# Mutations in a minibinder against a halobacterial AsnC family regulator

The target is an AsnC family transcriptional regulator from Halobacteria.

Target sequence: MRHSAAWMSIWDDRILEYLQENGPSPVGEIAENEYIHVSQPTVSRRCQRLAEHGFTARVGNGVYVITERGKSYLAGELNAAENQPDQIPKMDSEPATEGKESGTNGT

Starting binder: SYLLSRLYSLVREIEKVGDTKAIRTAYIILDAGERVANGQPEEEEEEEEEVGTPEARRRKLALMVAAAEELLEKAKAKAAAN

Co-folded model of the target and the binder:
């Protein structure tokens, strides 16, 4: 079971679920999802909040991606109410680190 | 830069998969990546981080490459499920 925090909206779970299933997505596509019944500006604000808490990372031009922290939250392996912004205060919450293309991955 | 070249290559791979939503997202990421590489701000409220130090720009480009990699993998998985 997920342990949401007071700063979270019920839409945050839906946004994270969308990003986990579909991969990096612009807020306009997230807002078009049938399970997300809020306007694009609201989705954008939620995505920014999620990024501030390290659940997403802002890729650019309104595109967001779920982080490993966000995936742990969805799996019920994280207590979002106790996590602080200092865990991901910047943009480096992605598995791909600086400059390396180890992401050729093994497909 | 190397990261931008990698991003171009990933976008081409995404195009080959043929997932329309993925391709659109890939182009949006690429546009942002070109702006970062040229030291230009993005079109939204990321102004300081978008035109920051060379290190900040490189970190942002690395994030964009990682996002494109995940987008490619999701597009491939979706295509295989169809």
């Amino acid at each position: 079971m997920r342990h949401s925090a007071a700063w979270m909206s019920i839409w945050d779970d839906r946004i994270l679920e969308y990003l986990q299933e579909n991969g990096p997505s612009p807020v306009g596509e997230i807002a078009e999802n049938e399970y997300i019944h809020v306007s694009q500006p609201t989705v954008s604000r939620r995505c920014q909040r999620l990024a501030e808490h390290g659940f997403t990372a802002r890729v650019g031009n309104g595109v967001y991606v779920i982080t490993e922290r966000g995936k742990s939250y969805l799996a019920g392996e994280l207590n979002a109410a106790e996590n602080q912004p200092d865990q991901i205060p910047k943009m480096d919450s992605e598995p791909a680190t600086e400059g390396k293309e180890s992401g050729t991955n093994g497909t | 830069s190397y990261l931008l070249s990698r991003l171009y290559s990933l976008v081409r791979e995404i195009e080959k998969v043929g997932d329309t939503k993925a391709i659109r997202t890939a182009y949006i990421i690429l546009d942002a990546g070109e702006r970062v590489a040229n030291g230009q701000p993005e079109e939204e409220e990321e102004e300081e981080e978008e035109v920051g130090t060379p290190e900040a720009r490189r970190r942002k480009l690395a994030l964009m490459v990682a996002a494109a990699e995940e987008l490619l993998e999701k597009a491939k998985a979706k295509a295989a499920a169809n």

All structures are computed, and every effect comes from comparing modelled interfaces rather than from measurement.

## Round 1: Tyr2 to Arg, Ala67 to Tyr

Binder Tyr2, in helix 1, has no steady target contact, while Ala67, in helix 3, packs against target Pro24 and Val59. Together the mutations are predicted to weaken binding greatly, and the starting design remains the parent. No reliable bound arrangement emerges. A tyrosine ring may not fit where alanine sits, although Arg2 could also contribute.

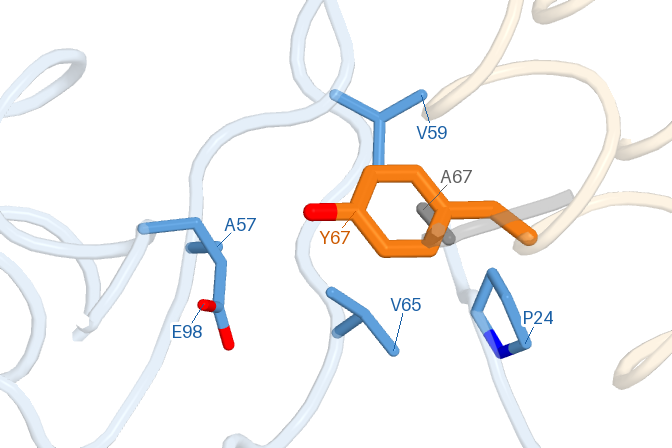
Ala67 to Tyr near target Pro24 and Val59, with the old side chain gray, the new one orange and target residues blue. Here and below, any dashes link polar atoms that lie close in one sampled model; a bond that most other predictions lack is treated as absent in the text.

## Round 2: Thr25 to Ser, Ala66 to Met

In binder helix 2, Thr25 rests on target Pro26 and Val63; Ala66, in helix 3, has no stable partner. The pair is predicted to weaken binding and is dropped. Ser25 only grazes the target and Met66 gains no contact, so losing threonine's methyl group is a plausible cause.

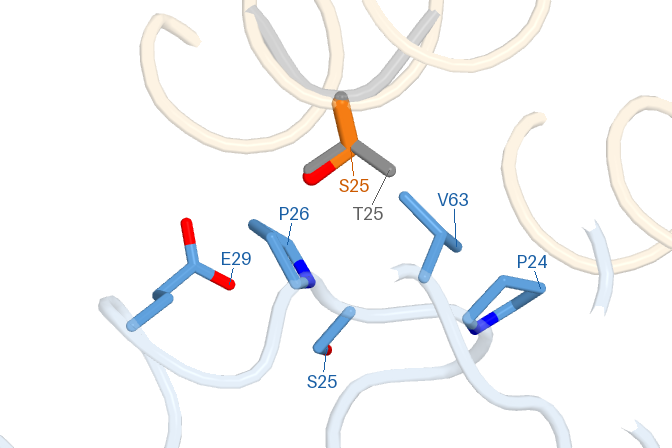
Thr25 to Ser, with target Pro26 and Val63.

## Round 3: Glu46 to Met

Glu46, in the binder's acidic loop, lies against target Arg58. Predicted binding is about the same with methionine, and the parent stands. Met46 only brushes Arg58, and binder Arg24 loses its salt bridge to target Glu29, apparently at little cost.

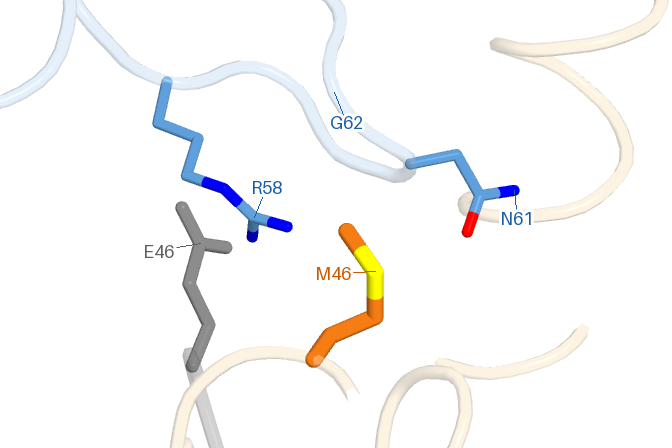
Glu46 to Met beside target Arg58, with the old binder overlaid on the new pose.

## Round 4: Lys60 to Arg, Glu70 to Leu

In binder helix 3, Lys60 hydrogen-bonds to the backbone of target Arg58 despite their like charges, and Glu70 touches target Gly23 and Pro24. This combination is predicted to strengthen binding and becomes the parent. The binder shifts, Arg60 stays near Arg58 without the hydrogen bond, and Leu70 packs on Pro24. Leucine may suit the nonpolar proline ring better than glutamate, but neither mutation is tested alone.

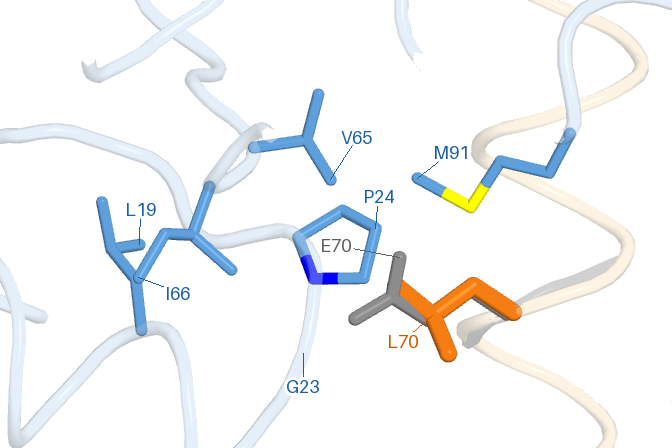
Glu70 to Leu, with target Gly23, Pro24 and Val65.

## Round 5: Ala66 to Tyr

Binder Ala66 makes no steady contact with the target. Tyrosine leaves predicted binding essentially unchanged and is not kept. The ring just reaches target Val65, suggesting a peripheral position with room for bulk but little to gain from it.

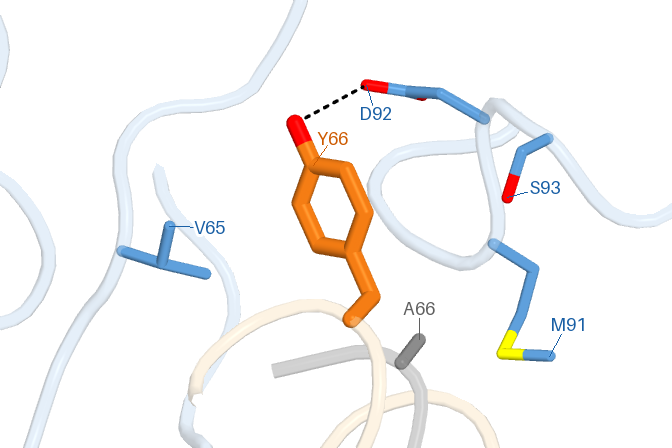
Ala66 to Tyr near target Val65.

## Round 6: Ile28 to Leu

Ile28, in binder helix 2, packs against target Pro26, Asn61 and Val63 and forms a backbone hydrogen bond with Asn61. Leucine is predicted to strengthen binding, and it is carried forward. It keeps all these contacts, while binder Arg60 gains a hydrogen bond to the target Arg58 backbone and binder Ala32 loses contact with Asn61. Leucine branches farther from the backbone and favors helices more than isoleucine, which may improve the fit.

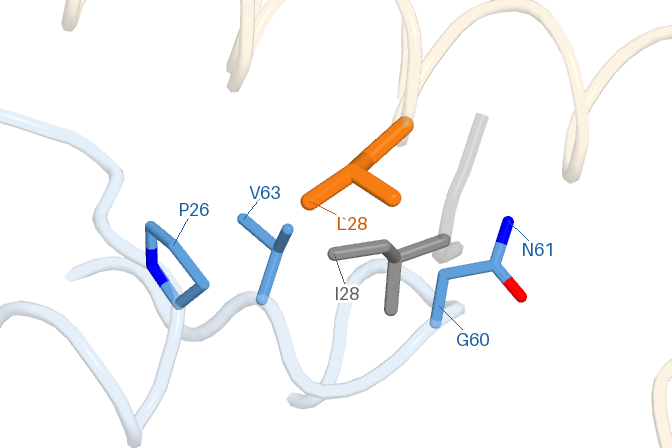
Ile28 to Leu among target Pro26, Asn61 and Val63.

## Round 7: Leu28 to Pro, Leu63 to Gln

Binder Leu28 contacts target Pro26, Asn61 and Val63, and Leu63, in helix 3, covers target Ala57. The two mutations are predicted to weaken binding severely and are discarded. Pro28 retains only Val63, Gln63 hardly reaches the target, and binder Asp31 loses its hydrogen bond to Asn61. Proline probably distorts helix 2, while polar glutamine is likely a poor cover for a nonpolar surface.

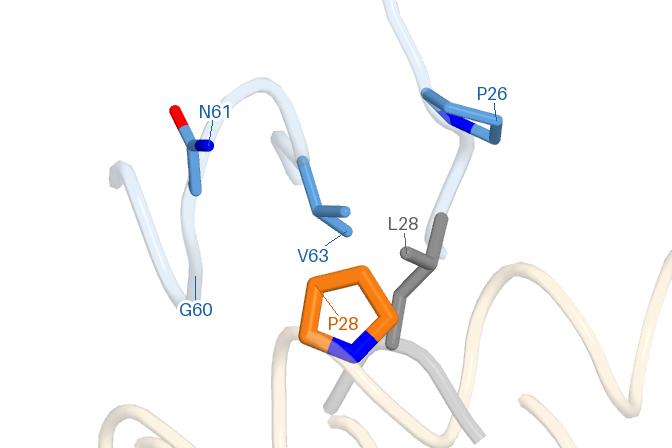
Leu28 to Pro, with target Pro26, Asn61 and Val63.

## Round 8: Glu46 to Ser, Leu71 to Tyr

Binder Glu46 now only skims target Arg58, and Leu71, in helix 3, packs on target Pro24. A large predicted weakening of binding follows, so the parent is retained. Ser46 has no steady contact, while Tyr71 touches target Gly23 and Pro24, and binder Lys74 trades target Asn22 for Gly23. The larger ring may crowd this target loop, though the contacts do not explain so large a loss.

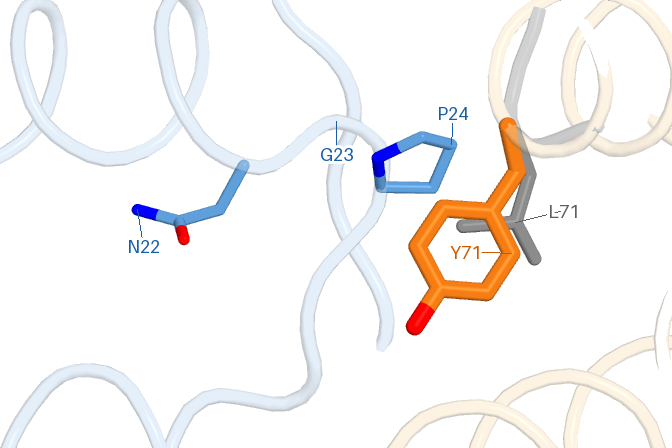
Leu71 to Tyr beside target Asn22, Gly23 and Pro24, with the old binder overlaid on the new pose.

## Round 9: Arg60 to His, Leu63 to His

Binder Arg60 hydrogen-bonds to the backbone of target Arg58 and Val59, and Leu63 rests on target Ala57. The two histidines are predicted to weaken binding, and neither is adopted. His60 bonds only to Val59, and His63 packs on Val59 instead of Ala57. Histidine may lack the reach needed at one site and the nonpolar character needed at the other.

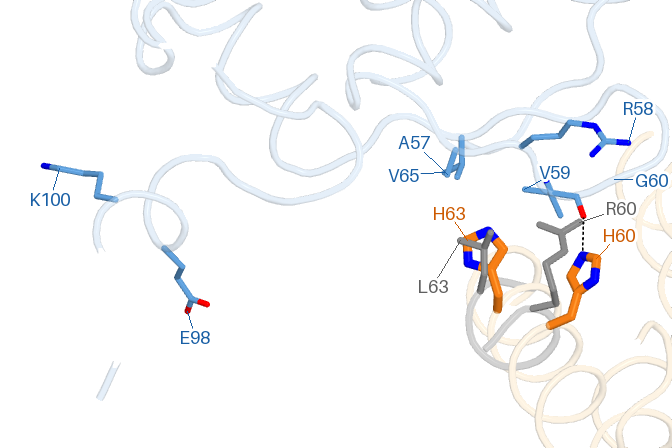
Arg60 to His and Leu63 to His along target Ala57, Arg58 and Val59.

## Round 10: Ile29 to Phe, Glu46 to Gln

Ile29, in binder helix 2, sits against target Val59 and Val63, while Glu46 grazes target Arg58. This pair is predicted to weaken binding sharply and is set aside. Phe29 keeps both valines and adds target Pro24, but Gln46 has no steady partner and binder Arg60 loses its bond to the Arg58 backbone. The ring may wedge the surfaces apart, although its effect is not isolated.

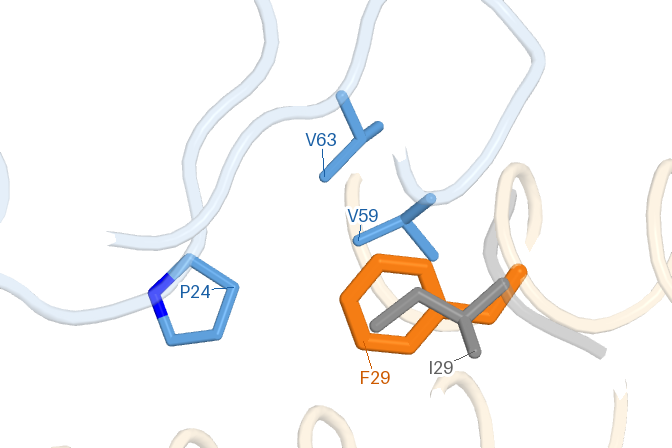
Ile29 to Phe among target Pro24, Val59 and Val63.

## Round 11: Lys21 to Arg

Lys21, in binder helix 2, lies against target Glu29. Arginine makes no appreciable difference to predicted binding, so lysine stays. The contact persists, and either long, positive side chain seems to suit this acidic neighbor.

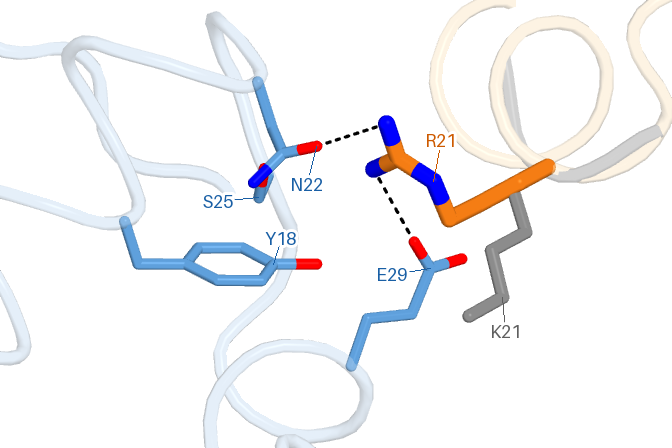
Lys21 to Arg near target Glu29, with the old binder overlaid on the new pose.

## Round 12: Leu28 to Phe, Leu70 to Thr

Binder Leu28 packs on target Pro26, Asn61 and Val63, and Leu70 on target Pro24. These mutations are predicted to weaken binding, leaving the parent in place. Phe28 keeps the backbone hydrogen bond with Asn61 but no longer packs against it, and binder Arg60 loses its bond to target Arg58. Thr70 still touches Pro24. Either an awkward ring or threonine's smaller nonpolar surface could be responsible.

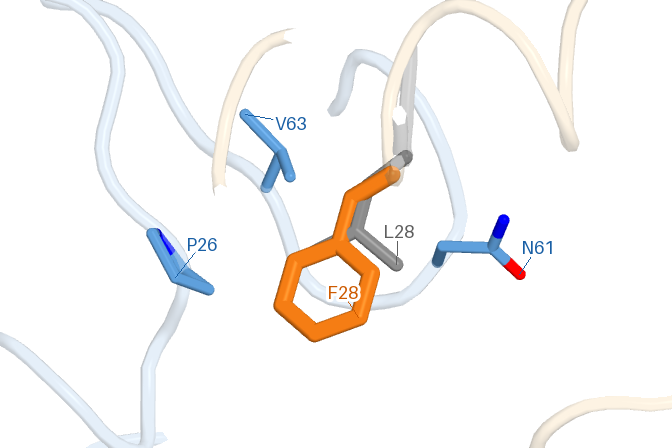
Leu28 to Phe, with target Pro26, Asn61 and Val63.

## Round 13: Glu45 to Gly, Glu46 to Met

In the binder loop, Glu45 has no steady target contact and Glu46 only brushes target Arg58. The double mutation is predicted to strengthen binding and gives the new parent. Gly45 makes no contact, but Met46 packs on Arg58 and binder Glu42 regains a salt bridge to it. Glycine may let the loop settle around the arginine. Met46 alone was neutral in an earlier parent, so its benefit may depend on Gly45 or on the intervening mutations.

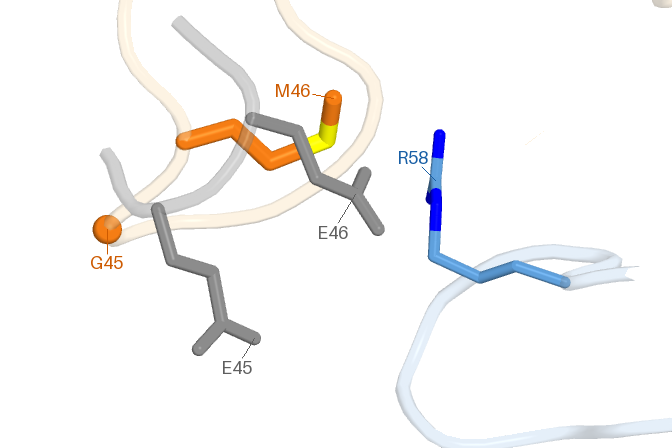
Glu45 to Gly and Glu46 to Met, with target Arg58.

## Round 14: Ala67 to Ser

Binder Ala67 fits against target Pro24 and Val59. Predicted binding holds steady with serine, which is not retained. Both contacts survive, consistent with a site that accepts a small side chain even when it is polar.

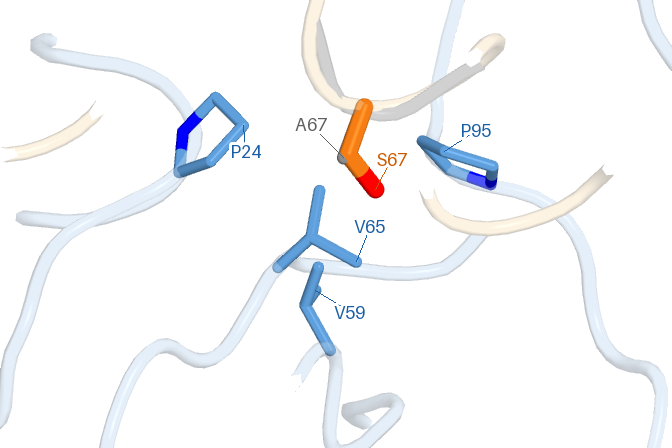
Ala67 to Ser near target Pro24 and Val59, with the old binder overlaid on the new pose.

## Round 15: Asp31 to Glu

Asp31, in binder helix 2, hydrogen-bonds to target Asn61. The mutation is predicted to leave binding much as it is, and the parent is unchanged. Glu31 makes the same bond, so either carboxylate length appears to serve.

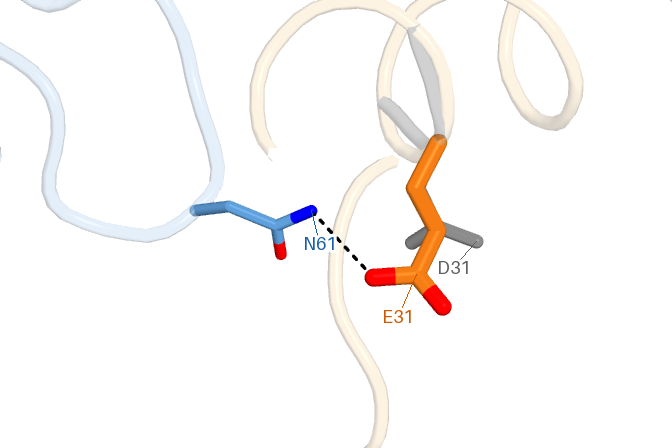
Asp31 to Glu beside target Asn61, with the old binder overlaid on the new pose.

## Round 16: Arg24 to Lys

Arg24, in binder helix 2, has no steady target contact in this parent. The swap is neutral for predicted binding and is not kept. Lys24 also lacks a partner, suggesting that this position now adds little.

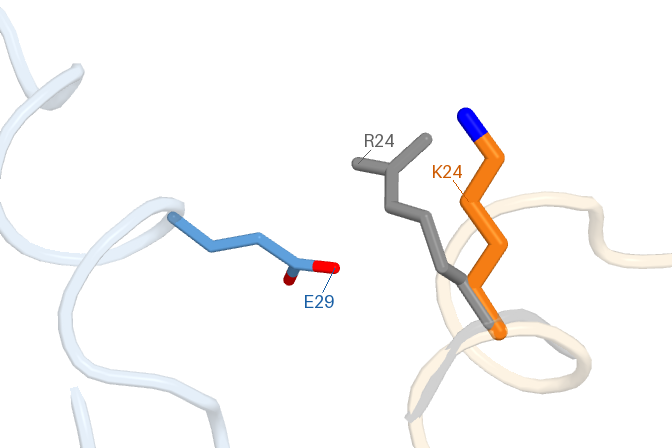
Arg24 to Lys, with target Glu29.

## Round 17: Glu43 to Ser

Binder loop residue Glu43 forms a salt bridge with target Arg58, packs on target Asn61 and hydrogen-bonds to its backbone. Serine has little effect on predicted binding, so glutamate remains. The binder shifts, and Ser43 only grazes Asn61. The contacts do not explain why these losses cost so little.

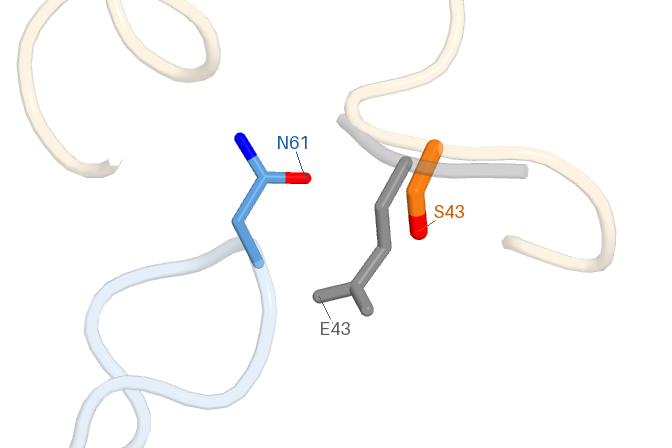
Glu43 to Ser near target Asn61, with the old binder overlaid on the new pose.

## The final design

The best design comes from round 13 and carries Ile28 to Leu, Glu45 to Gly, Glu46 to Met, Lys60 to Arg and Glu70 to Leu. It is predicted to bind far more strongly than the starting design, with a confidently modelled interface.

Final binder: SYLLSRLYSLVREIEKVGDTKAIRTAYLILDAGERVANGQPEEEGMEEEEVGTPEARRRRLALMVAAAELLLEKAKAKAAAN

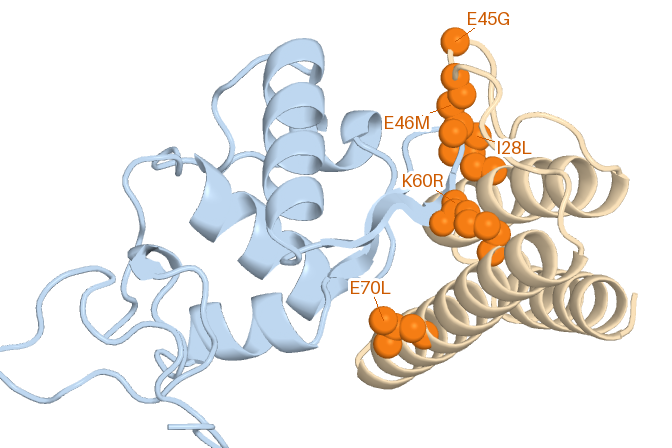
The final complex, with the target pale blue, the binder pale orange and side chains that differ from the start as orange spheres.

## What the target wants from a binder

The predictions favor closely fitted, mostly aliphatic side chains over target Pro24, Pro26, Ala57, Val59 and Val63. Binder helix 2 supplies Thr25, Leu28 and Ile29, with leucine preferred to isoleucine at 28. Helix 3 supplies Leu63, Met64, Leu70, Leu71 and a small residue, alanine or serine, at 67.

Around this patch, the favored design pairs binder Arg60 with the backbone of target Arg58 and Val59, and an acid at binder position 31 with target Asn61. Binder Glu42 and Met46 engage the side chain of target Arg58 from a loop containing Gly45. Binder positions 21, 24, 43 and 66 tolerate the substitutions tried there singly.

The predictions argue against aromatic rings at binder positions 28, 29, 67 and 71, proline at 28, serine at 25, histidine at 60 and polar residues at 63. Each was tried alongside another mutation, so these cautions remain inferences.